# Fitting a nanobody to a dinitrogenase cofactor biosynthesis domain

A surface that mixes hydrophobic side chains with charges and backbone polar groups poses a double problem: a binder must cover the greasy parts without depriving the polar ones of partners. Here that surface belonged to a dinitrogenase iron-molybdenum cofactor biosynthesis domain-containing protein from Bacteroidota, and the binder was a nanobody. All structures and binding changes were computed by a model rather than measured.

Target sequence: MKIAIAATDNHIDAFVDRHFGRCEWYCIFDTQTNNYEFIPNTAFNLTKGAGYKAIDLLFGKSINVVIAGRFGSRAIEMLRAKDIQMIIPENQITINEILKNCKQNSN

Starting nanobody: EVQLVESGGGLVQPGRSLTLSCAASGSISDINPLGWYRQAPGKQRELVAAILLIFIQYADSVKGRFTISRDNAKNSIYLQMNSLRPEDTALYYCARGRWLDGPYDYWGQGTQVTVSS

Folding the sequences together gives this model.
């Protein structure tokens, strides 16, 4: 599956960004391959429609899960309509912490 | 199809611990939240704990006492229940949902936990 993580920077030590639609970067993580890539959010600087445009970008990447600090009500509606899971971390967390814990590790 | 089988319930004294287990089988993926719900006699079923990937949600009444964990290799979740109180007496259900906050669409048969002197 593919997970999109709103990121404050294009590095795995960056934090999950507070805003789903206005983060500068998304980290796209594939749990089947354990590969990741950072893509820029082309909607970052939009004065309006940022959430809508961000969802279009992520839908083209076949995303199953989105992780961000906050989602707007329109974004929630649109993501649910596209069958995309949304996660809001309880505490501040880095991209690397998510990647390490979402890899297929044995317990 | 999804099957959920709980185990580990029993009768214990207040202040003791129990571990509940739920083995899941069938059409379950890592993006399906799994959780524990409980229902005491005469009350509505309530969330105890839910887990999706590494993200966890607890009912306020159990925070600090209960711990949910997930073992993807065994397709199982666990509930470690410490410092048990009489108020924790209930039938405990394992459940699978679509969204972390609900609704949940597959349910186990439940396992009874009774906390009594």
């Amino acid at each position: 599956m593919k997970i999109a993580i709103a990121a404050t920077d294009n590095h795995i030590d960056a934090f999950v960004d507070r805003h789903f639609g206005r983060c500068e970067w998304y980290c796209i993580f594939d749990t089947q391959t354990n590969n990741y890539e950072f893509i820029p959010n082309t909607a970052f600087n939009l004065t309006k429609g940022a959430g809508y445009k961000a969802i279009d970008l992520l839908f083209g990447k076949s995303i199953n899960v989105v992780i961000a600090g906050r989602f707007g009500s329109r974004a929630i509606e649109m993501l649910r309509a596209k069958d995309i899971q949304m996660i809001i971390p309880e505490n501040q967390i880095t991209i690397n912490e998510i990647l390490k814990n979402c890899k297929q590790n044995s317990n | 199809e999804v099957q959920l089988v709980e185990s580990g319930g029993g009768l214990v004294q207040p202040g003791r611990s129990l571990t509940l287990s739920c083995a899941a089988s069938g059409s379950i993926s890592d993006i399906n939240p799994l959780g524990w719900y409980r229902q005491a006699p005469g009350k509505q079923r309530e969330l105890v704990a839910a887990i999706l990937l590494i993200f966890i949600q607890y009912a306020d009444s159990v925070k600090g006492r209960f711990t949910i964990s997930r073992d993807n290799a065994k397709n199982s979740i666990y509930l470690q229940m410490n410092s048990l109180r009489p108020e924790d007496t209930a039938l405990y259900y394992c459940a699978r949902g679509r969204w972390l906050d609900g609704p949940y669409d597959y349910w186990g048969q439940g396992t009874q936990v009774t906390v009594s002197s």

Numbering is sequential along each chain and follows no antibody scheme. Each mutant was made from, and compared with, the best design so far.

## 1. I31L

Binder Ile31 in CDR1 became leucine, which moved the side chain's branch point outward. Its original contacts were unknown, because the model could not place the starting nanobody reliably. The substitution was predicted to be neutral, and the placement stayed uncertain, so it was not kept.

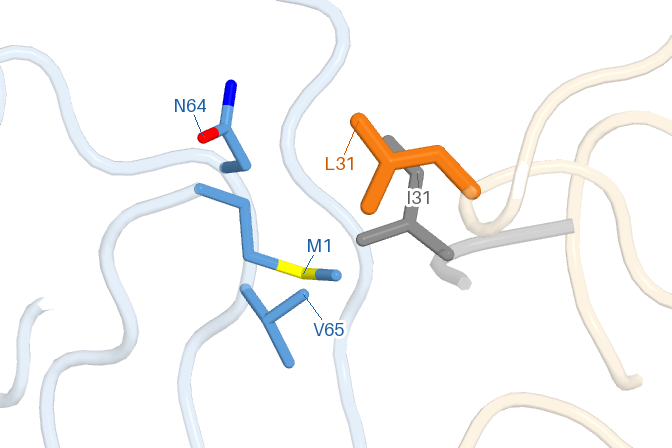
I31L with target Met1, Asn64 and Val65, showing the old side chain in gray, the new one in orange and target residues in blue. Throughout, dashed lines are the polar contacts of just the one model drawn; the text goes by what most predictions agree on, which may be fewer bonds.

## 2. F55E

Glutamate replaced binder Phe55, a CDR2 residue with no established partners. Predicted affinity decreased. The mutant had no dependable pose either, although trading an aromatic ring for a carboxylate could be costly if this position faced a nonpolar surface.

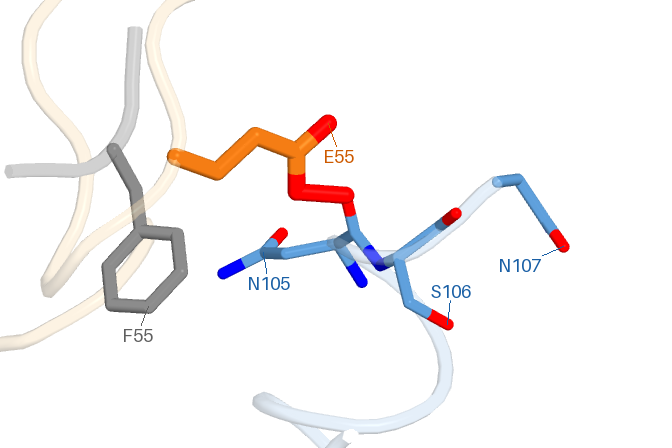
F55E with target Asn105, Ser106 and Asn107, the old binder superimposed on the new pose.

## 3. R98K

In CDR3, binder Arg98, whose contacts were likewise undefined, became lysine, keeping the positive charge without the guanidinium group. Predicted affinity was essentially unchanged. With neither version securely placed, this said little about whether the two residues were interchangeable.

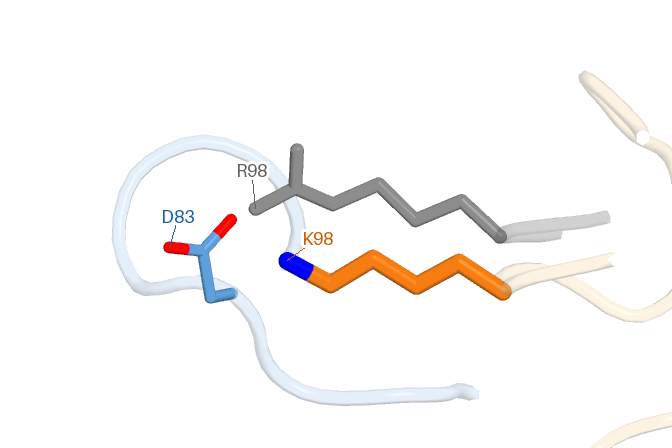
R98K shown with target Asp83.

## 4. W99Y

The neighboring binder residue, Trp99, also without assignable contacts, became tyrosine, a smaller aromatic bearing a hydroxyl. The exchange was computed to be neutral. No trustworthy complex emerged in which to compare the rings.

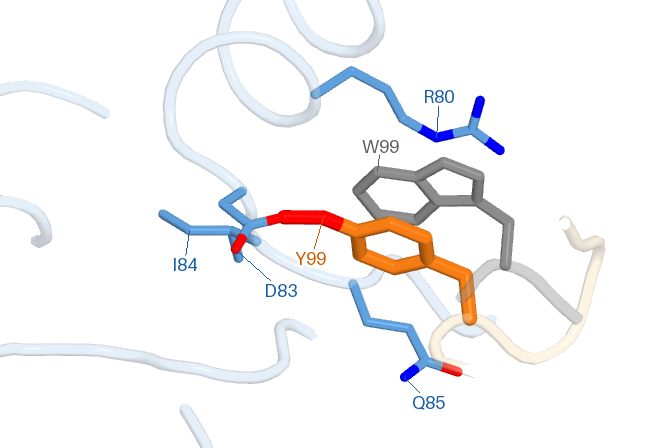
W99Y with target Arg80, Asp83, Ile84 and Gln85.

## 5. R98K+W99R

The same two unplaced CDR3 residues changed together, Arg98 to lysine and Trp99 to arginine. This mutant was predicted to bind more weakly, and its pose was unresolved. Since R98K alone had been neutral, suspicion fell on the exchange of an indole for another positive charge, though a joint effect was possible.

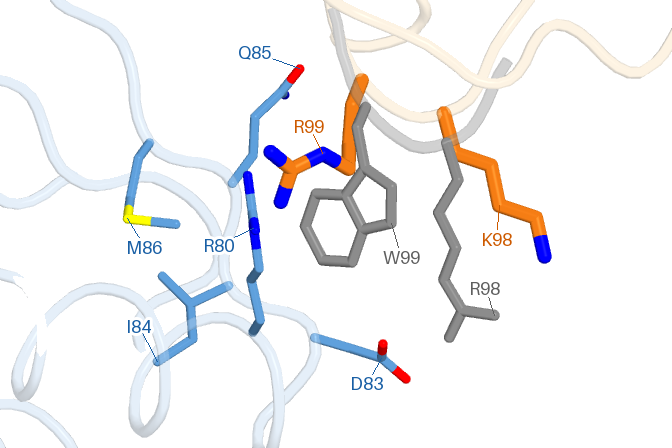
R98K+W99R with target Arg80, Asp83, Ile84, Gln85 and Met86.

## 6. R98G+W99N

Glycine replaced binder Arg98 and asparagine replaced Trp99, removing two large side chains whose partners were still unknown. The pair was predicted to be deleterious. Lost contact surface or a more flexible loop might have been responsible, but there was no reliable geometry against which to check either idea.

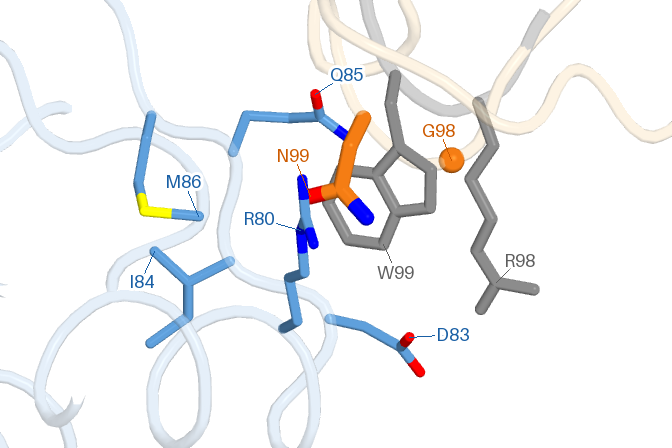
R98G+W99N with target Arg80, Asp83, Ile84, Gln85 and Met86.

## 7. L100I

Binder Leu100 in CDR3, with no defined contacts, became its beta-branched isomer, isoleucine. By the model, the mutant was about as likely to bind as its parent. Its orientation was still doubtful, and the starting nanobody remained the best design so far.

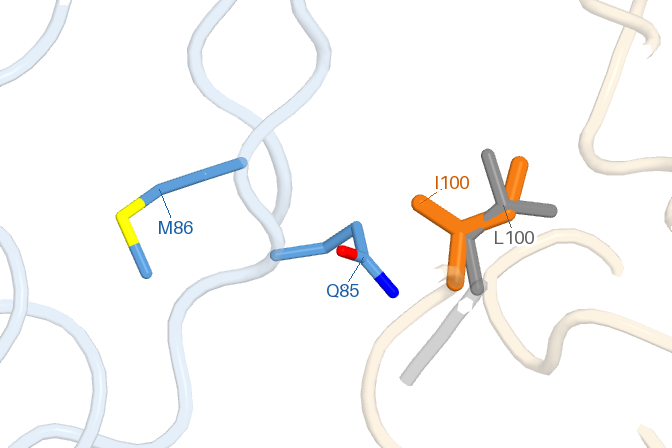
L100I with target Gln85 and Met86.

## 8. I56K

Binder Ile56 in CDR2, whose surroundings were uncertain, became a flexible, charged lysine. Predicted affinity increased, and I56K was carried forward.

The model now placed the nanobody with confidence, yet Lys56 only grazed target Glu90. So slight a contact did not explain the gain. A loose electrostatic attraction may have helped, or this position may simply have suited a residue that is comfortable in water.

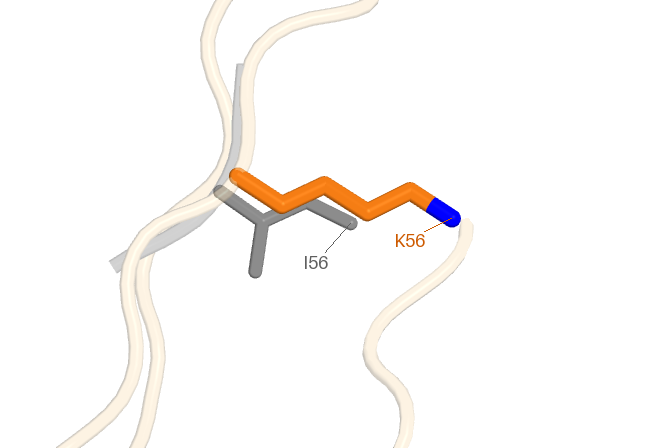
I56K, with no target residue near enough to be drawn.

## 9. Q57Y

Tyrosine replaced binder Gln57, a CDR2 residue that had made only glancing contact with target Ile88 and Glu90. The mutant was predicted to bind much more tightly and became the best design so far.

Tyr57 packed against both residues and hydrogen-bonded to the backbone of target Ile88. The broad, rigid ring probably filled space that glutamine had covered poorly, combining packing with a directional polar contact. Elsewhere, binder Asp30 and Leu53 stopped packing against target Met1, apparently an affordable loss.

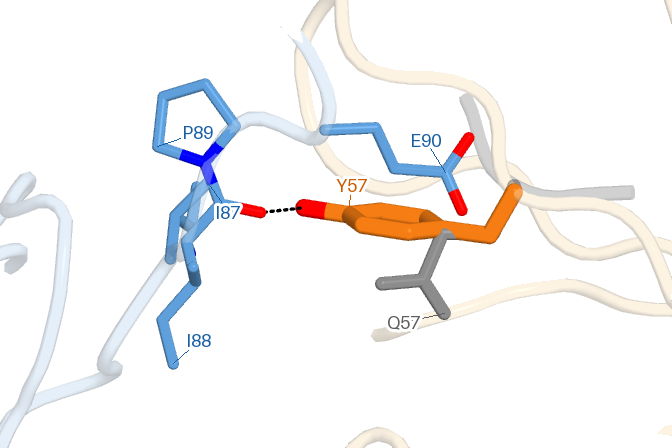
Q57Y with target Ile87, Ile88, Pro89 and Glu90.

## 10. I31L

Leucine again replaced binder Ile31, now in the I56K+Q57Y background. Here the isoleucine rested against target Met1 and Val65, and its backbone hydrogen-bonded to target Gln85. The substitution was predicted to be neutral, so Ile31 stayed.

Leu31 preserved those interactions and also reached target Asn64, while binder Leu53 regained its contact with target Met1. The site seemed to accept either aliphatic shape, and the extra contacts brought no computed advantage.

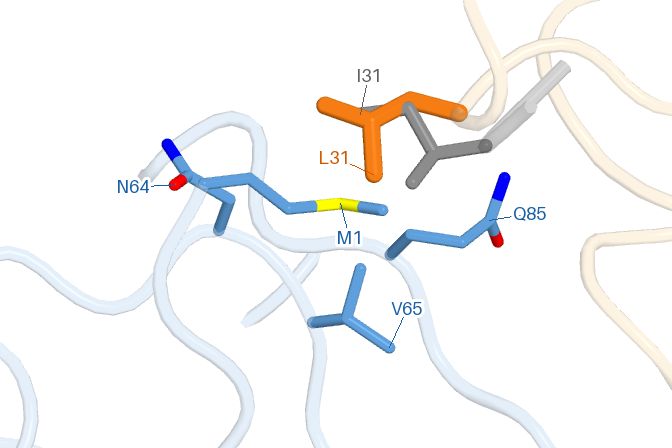
I31L with target Met1, Asn64, Val65 and Gln85.

## 11. R98Y

Binder Arg98 became tyrosine. The arginine had formed a salt bridge with target Asp83 and a hydrogen bond to that residue's backbone, while its own backbone bonded to target Gln85. The substitution was computed to be strongly unfavorable.

The model could no longer settle on a pose. Tyrosine cannot replace arginine's charge or its array of hydrogen-bond donors, so loss of the grip on Asp83 was a likely cause.

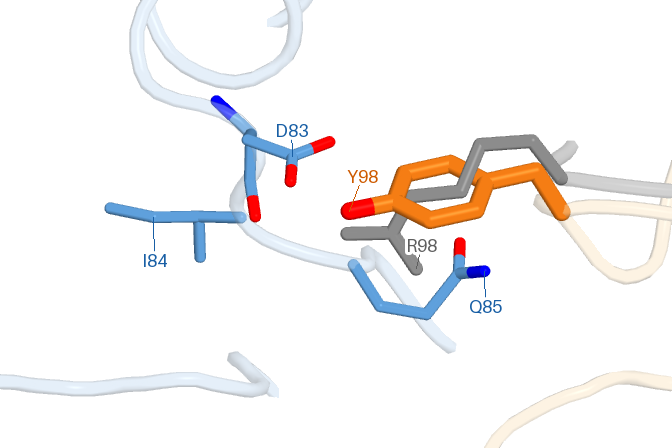
R98Y superimposed on the earlier design's pose, with target Asp83, Ile84 and Gln85.

## 12. Y57V+R98V

Valines replaced binder Tyr57, which had engaged target Ile88 and Glu90, and binder Arg98, which had held target Asp83 and Gln85. Predicted affinity fell sharply, and no credible pose remained.

A short, nonpolar valine would probably reproduce neither the ring's packing nor the salt bridge. Because both positions changed at once, the damage could not be divided between them.

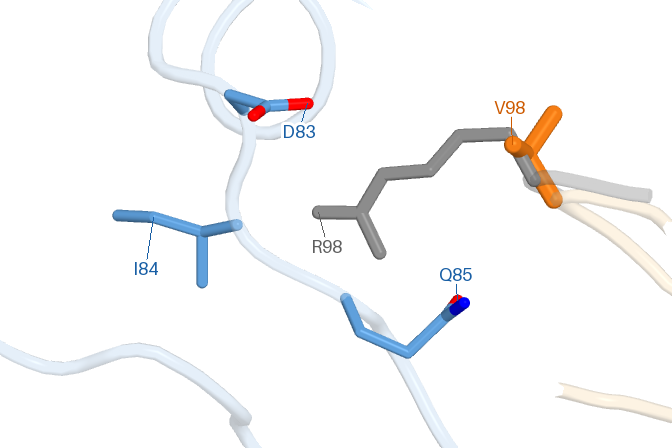
R98V from the double mutant, overlaid on the earlier design's pose with target Asp83, Ile84 and Gln85.

## 13. W99S

Serine replaced binder Trp99, which had lain across target Arg80, Asp83, Ile84, Gln85 and Met86. By the model, this mutant was far less likely to bind.

Its placement was too uncertain to assign new contacts. An indole can pack against the carbon-rich portions of even polar residues, and serine presumably left most of that broad patch uncovered.

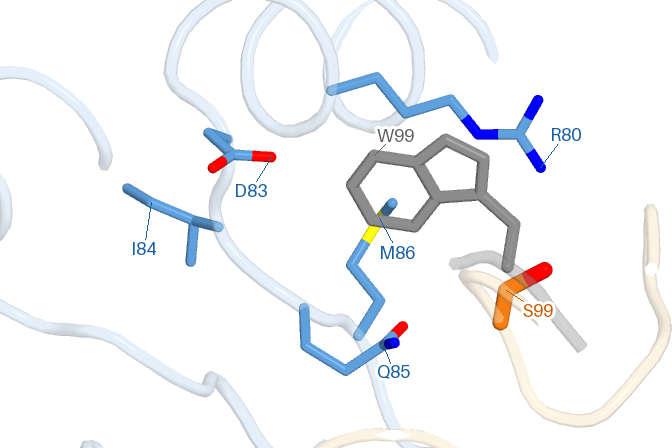
W99S superimposed on the earlier design's pose, with target Arg80, Asp83, Ile84, Gln85 and Met86.

## 14. Y57R+W99Y

Binder Tyr57, packed against target Ile88 and Glu90, became arginine, while binder Trp99, covering target Arg80 and Asp83 through Met86, became tyrosine. The combination was predicted to be strongly deleterious.

A pose survived, with a thinner interface. Arg57 kept the hydrogen bond to the Ile88 backbone and the contact with Glu90, but no longer packed against Ile88. Tyr99 covered only target Arg80 and Gln85. Farther away, binder Ile31 lost target Val65, binder Leu53 lost target Ile87, and binder Arg98 lost its hydrogen bond to the backbone of target Asp83.

Poorer local packing may therefore have loosened all three loops, though neither substitution could be blamed alone. The earlier neutral result for W99Y came from a nanobody with no settled pose and need not have applied here.

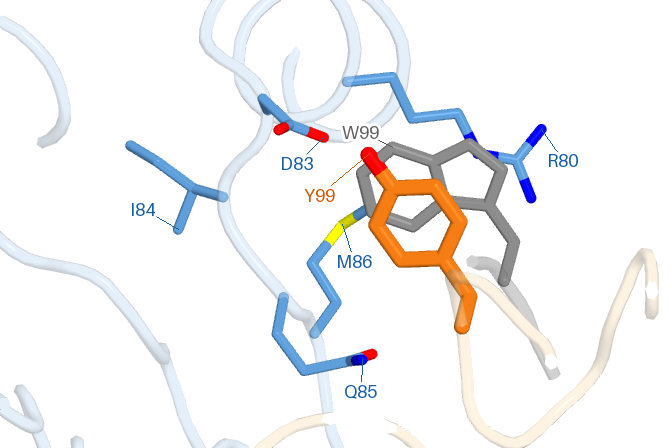
W99Y from the double mutant, with target Arg80, Asp83, Ile84, Gln85 and Met86.

## 15. W99T

Threonine took the place of binder Trp99 over target Arg80 and Asp83 through Met86. The mutant was predicted to bind much more weakly and could not be positioned reliably. As with serine, a small hydroxyl-bearing side chain seemed unable to stand in for the indole's wide face.

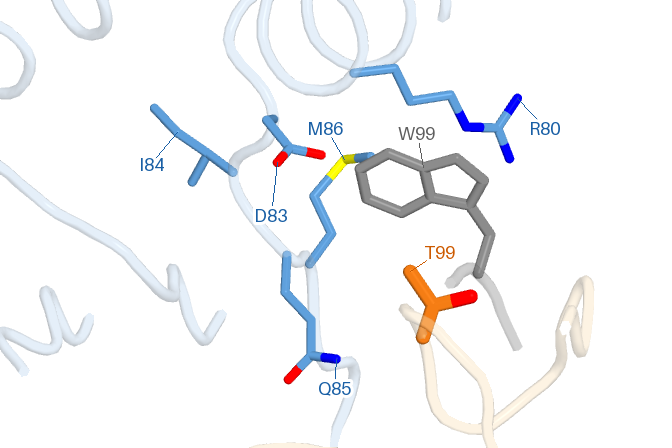
W99T with target Arg80, Asp83, Ile84, Gln85 and Met86.

## 16. F55W

Binder Phe55 became tryptophan. Its phenyl ring had sat among target Ile67, Ile87, Pro89 and Ile98, a thoroughly hydrophobic group. The substitution was computed to be highly unfavorable, and the pose became indeterminate.

The indole was probably too large or the wrong shape for this space. Together with the earlier glutamate result, this suggested that position 55 needed both nonpolar character and a close fit.

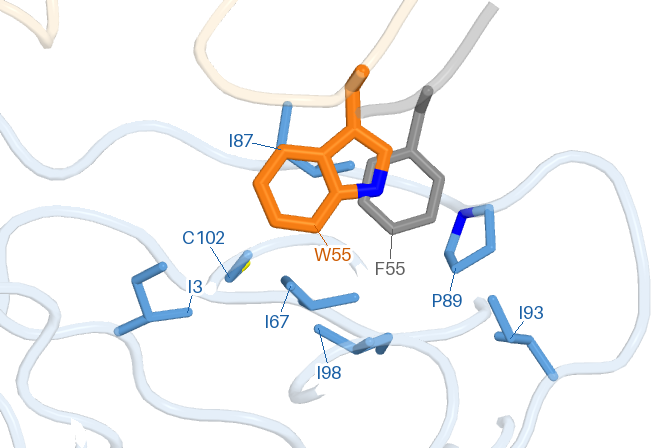
F55W with target Ile3, Ile67, Ile87, Pro89, Ile93, Ile98 and Cys102.

## 17. D30M+I54F

Methionine replaced binder Asp30 in CDR1, which had just brushed target Met1, and phenylalanine replaced binder Ile54 in CDR2, which had leaned on target Asn101 and Cys102. The pair was predicted to be beneficial and joined I56K+Q57Y in the best design so far.

Met30 still made only marginal contact with target Met1. Phe54 kept both helix contacts and added target Ile98, which also bordered binder Phe55. Extending that hydrophobic cluster was a plausible explanation, but removing the charge at position 30 might also have helped, and neither substitution was tested alone.

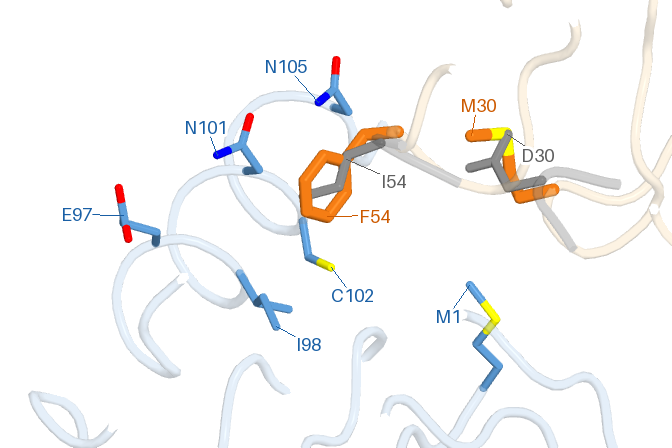
D30M+I54F with target Met1, Glu97, Ile98, Asn101, Cys102 and Asn105.

## 18. L53I+W99D

Binder Leu53, in contact with target Ile87 and Cys102, became isoleucine. Binder Trp99, now lying against target Arg80, Asp83, Ile84 and Gln85, became aspartate. Predicted affinity decreased steeply, leaving no dependable pose.

Aspartate removed the aromatic surface and may have been repelled by target Asp83, which would fit the other losses at position 99. Altered branching at position 53 could also have contributed.

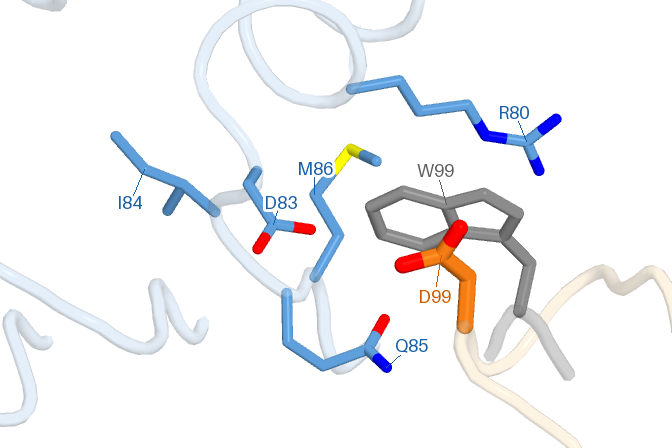
W99D from the double mutant, overlaid on the earlier design's pose with target Arg80, Asp83, Ile84, Gln85 and Met86.

## 19. F55M+W99L

Methionine replaced binder Phe55 among target Ile67, Ile87, Pro89 and Ile98, and leucine replaced binder Trp99 against target Arg80 and Asp83 through Gln85. The model judged this mutant much less likely to bind, and it was not kept.

No new contacts could be assigned with confidence. Both replacements were hydrophobic, so greasiness alone appeared insufficient, and ring size or flatness probably mattered at one or both positions.

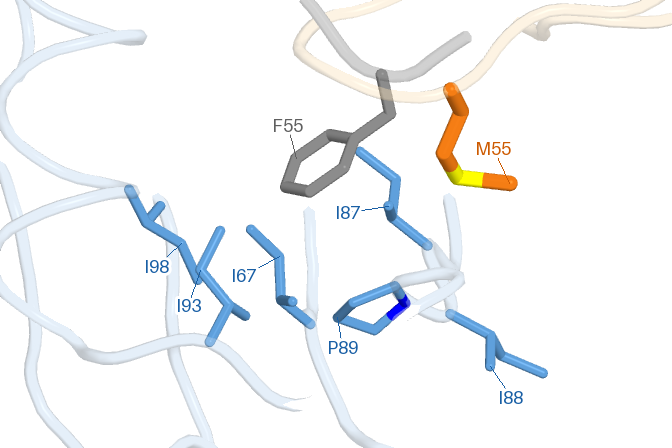
F55M from the double mutant, with target Ile67, Ile87, Ile88, Pro89, Ile93 and Ile98.

## The best design and what the target favored

The best design overall carried D30M+I54F+I56K+Q57Y. It had a confidently modelled interface and was predicted to bind much more tightly than the starting nanobody.

Its sequence: EVQLVESGGGLVQPGRSLTLSCAASGSISMINPLGWYRQAPGKQRELVAAILLFFKYYADSVKGRFTISRDNAKNSIYLQMNSLRPEDTALYYCARGRWLDGPYDYWGQGTQVTVSS

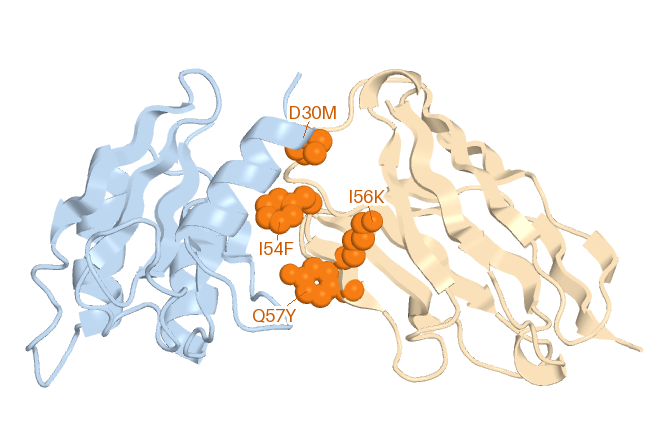
The whole final complex, with the target in pale blue, the binder in pale orange and the side chains that differ from the start as orange spheres.

The predictions favored a hydrophobic CDR2 fitted against the target's strands and helix. Binder Leu52 covered target Gln85 and Ile87, Leu53 bridged target Ile87 and Cys102, and Phe54 lay along target Ile98, Asn101 and Cys102. Phenylalanine was the best residue tried at binder position 55, among the target's isoleucines and Pro89. Tyrosine at 57, bonded to the backbone of target Ile88 and packed against Glu90, gave the clearest single gain.

In CDR3, they favored arginine at 98 to pair with target Asp83, and tryptophan at 99 to cover the adjoining surface. Binder Asp101 added a salt bridge to target Arg80, though it was never varied. Elsewhere on the binder, position 31 accepted isoleucine or leucine, lysine was preferred to isoleucine at 56, and methionine at 30 was supported only in company with Phe54.

The model argued against glutamate or a larger ring at 55, giving up the positive charge at 98, and small side chains at 99. By these predictions, the target wanted closely fitted aromatic rings at binder positions 55, 57 and 99, with polar partners for its Asp83 and for the backbone of its Ile88.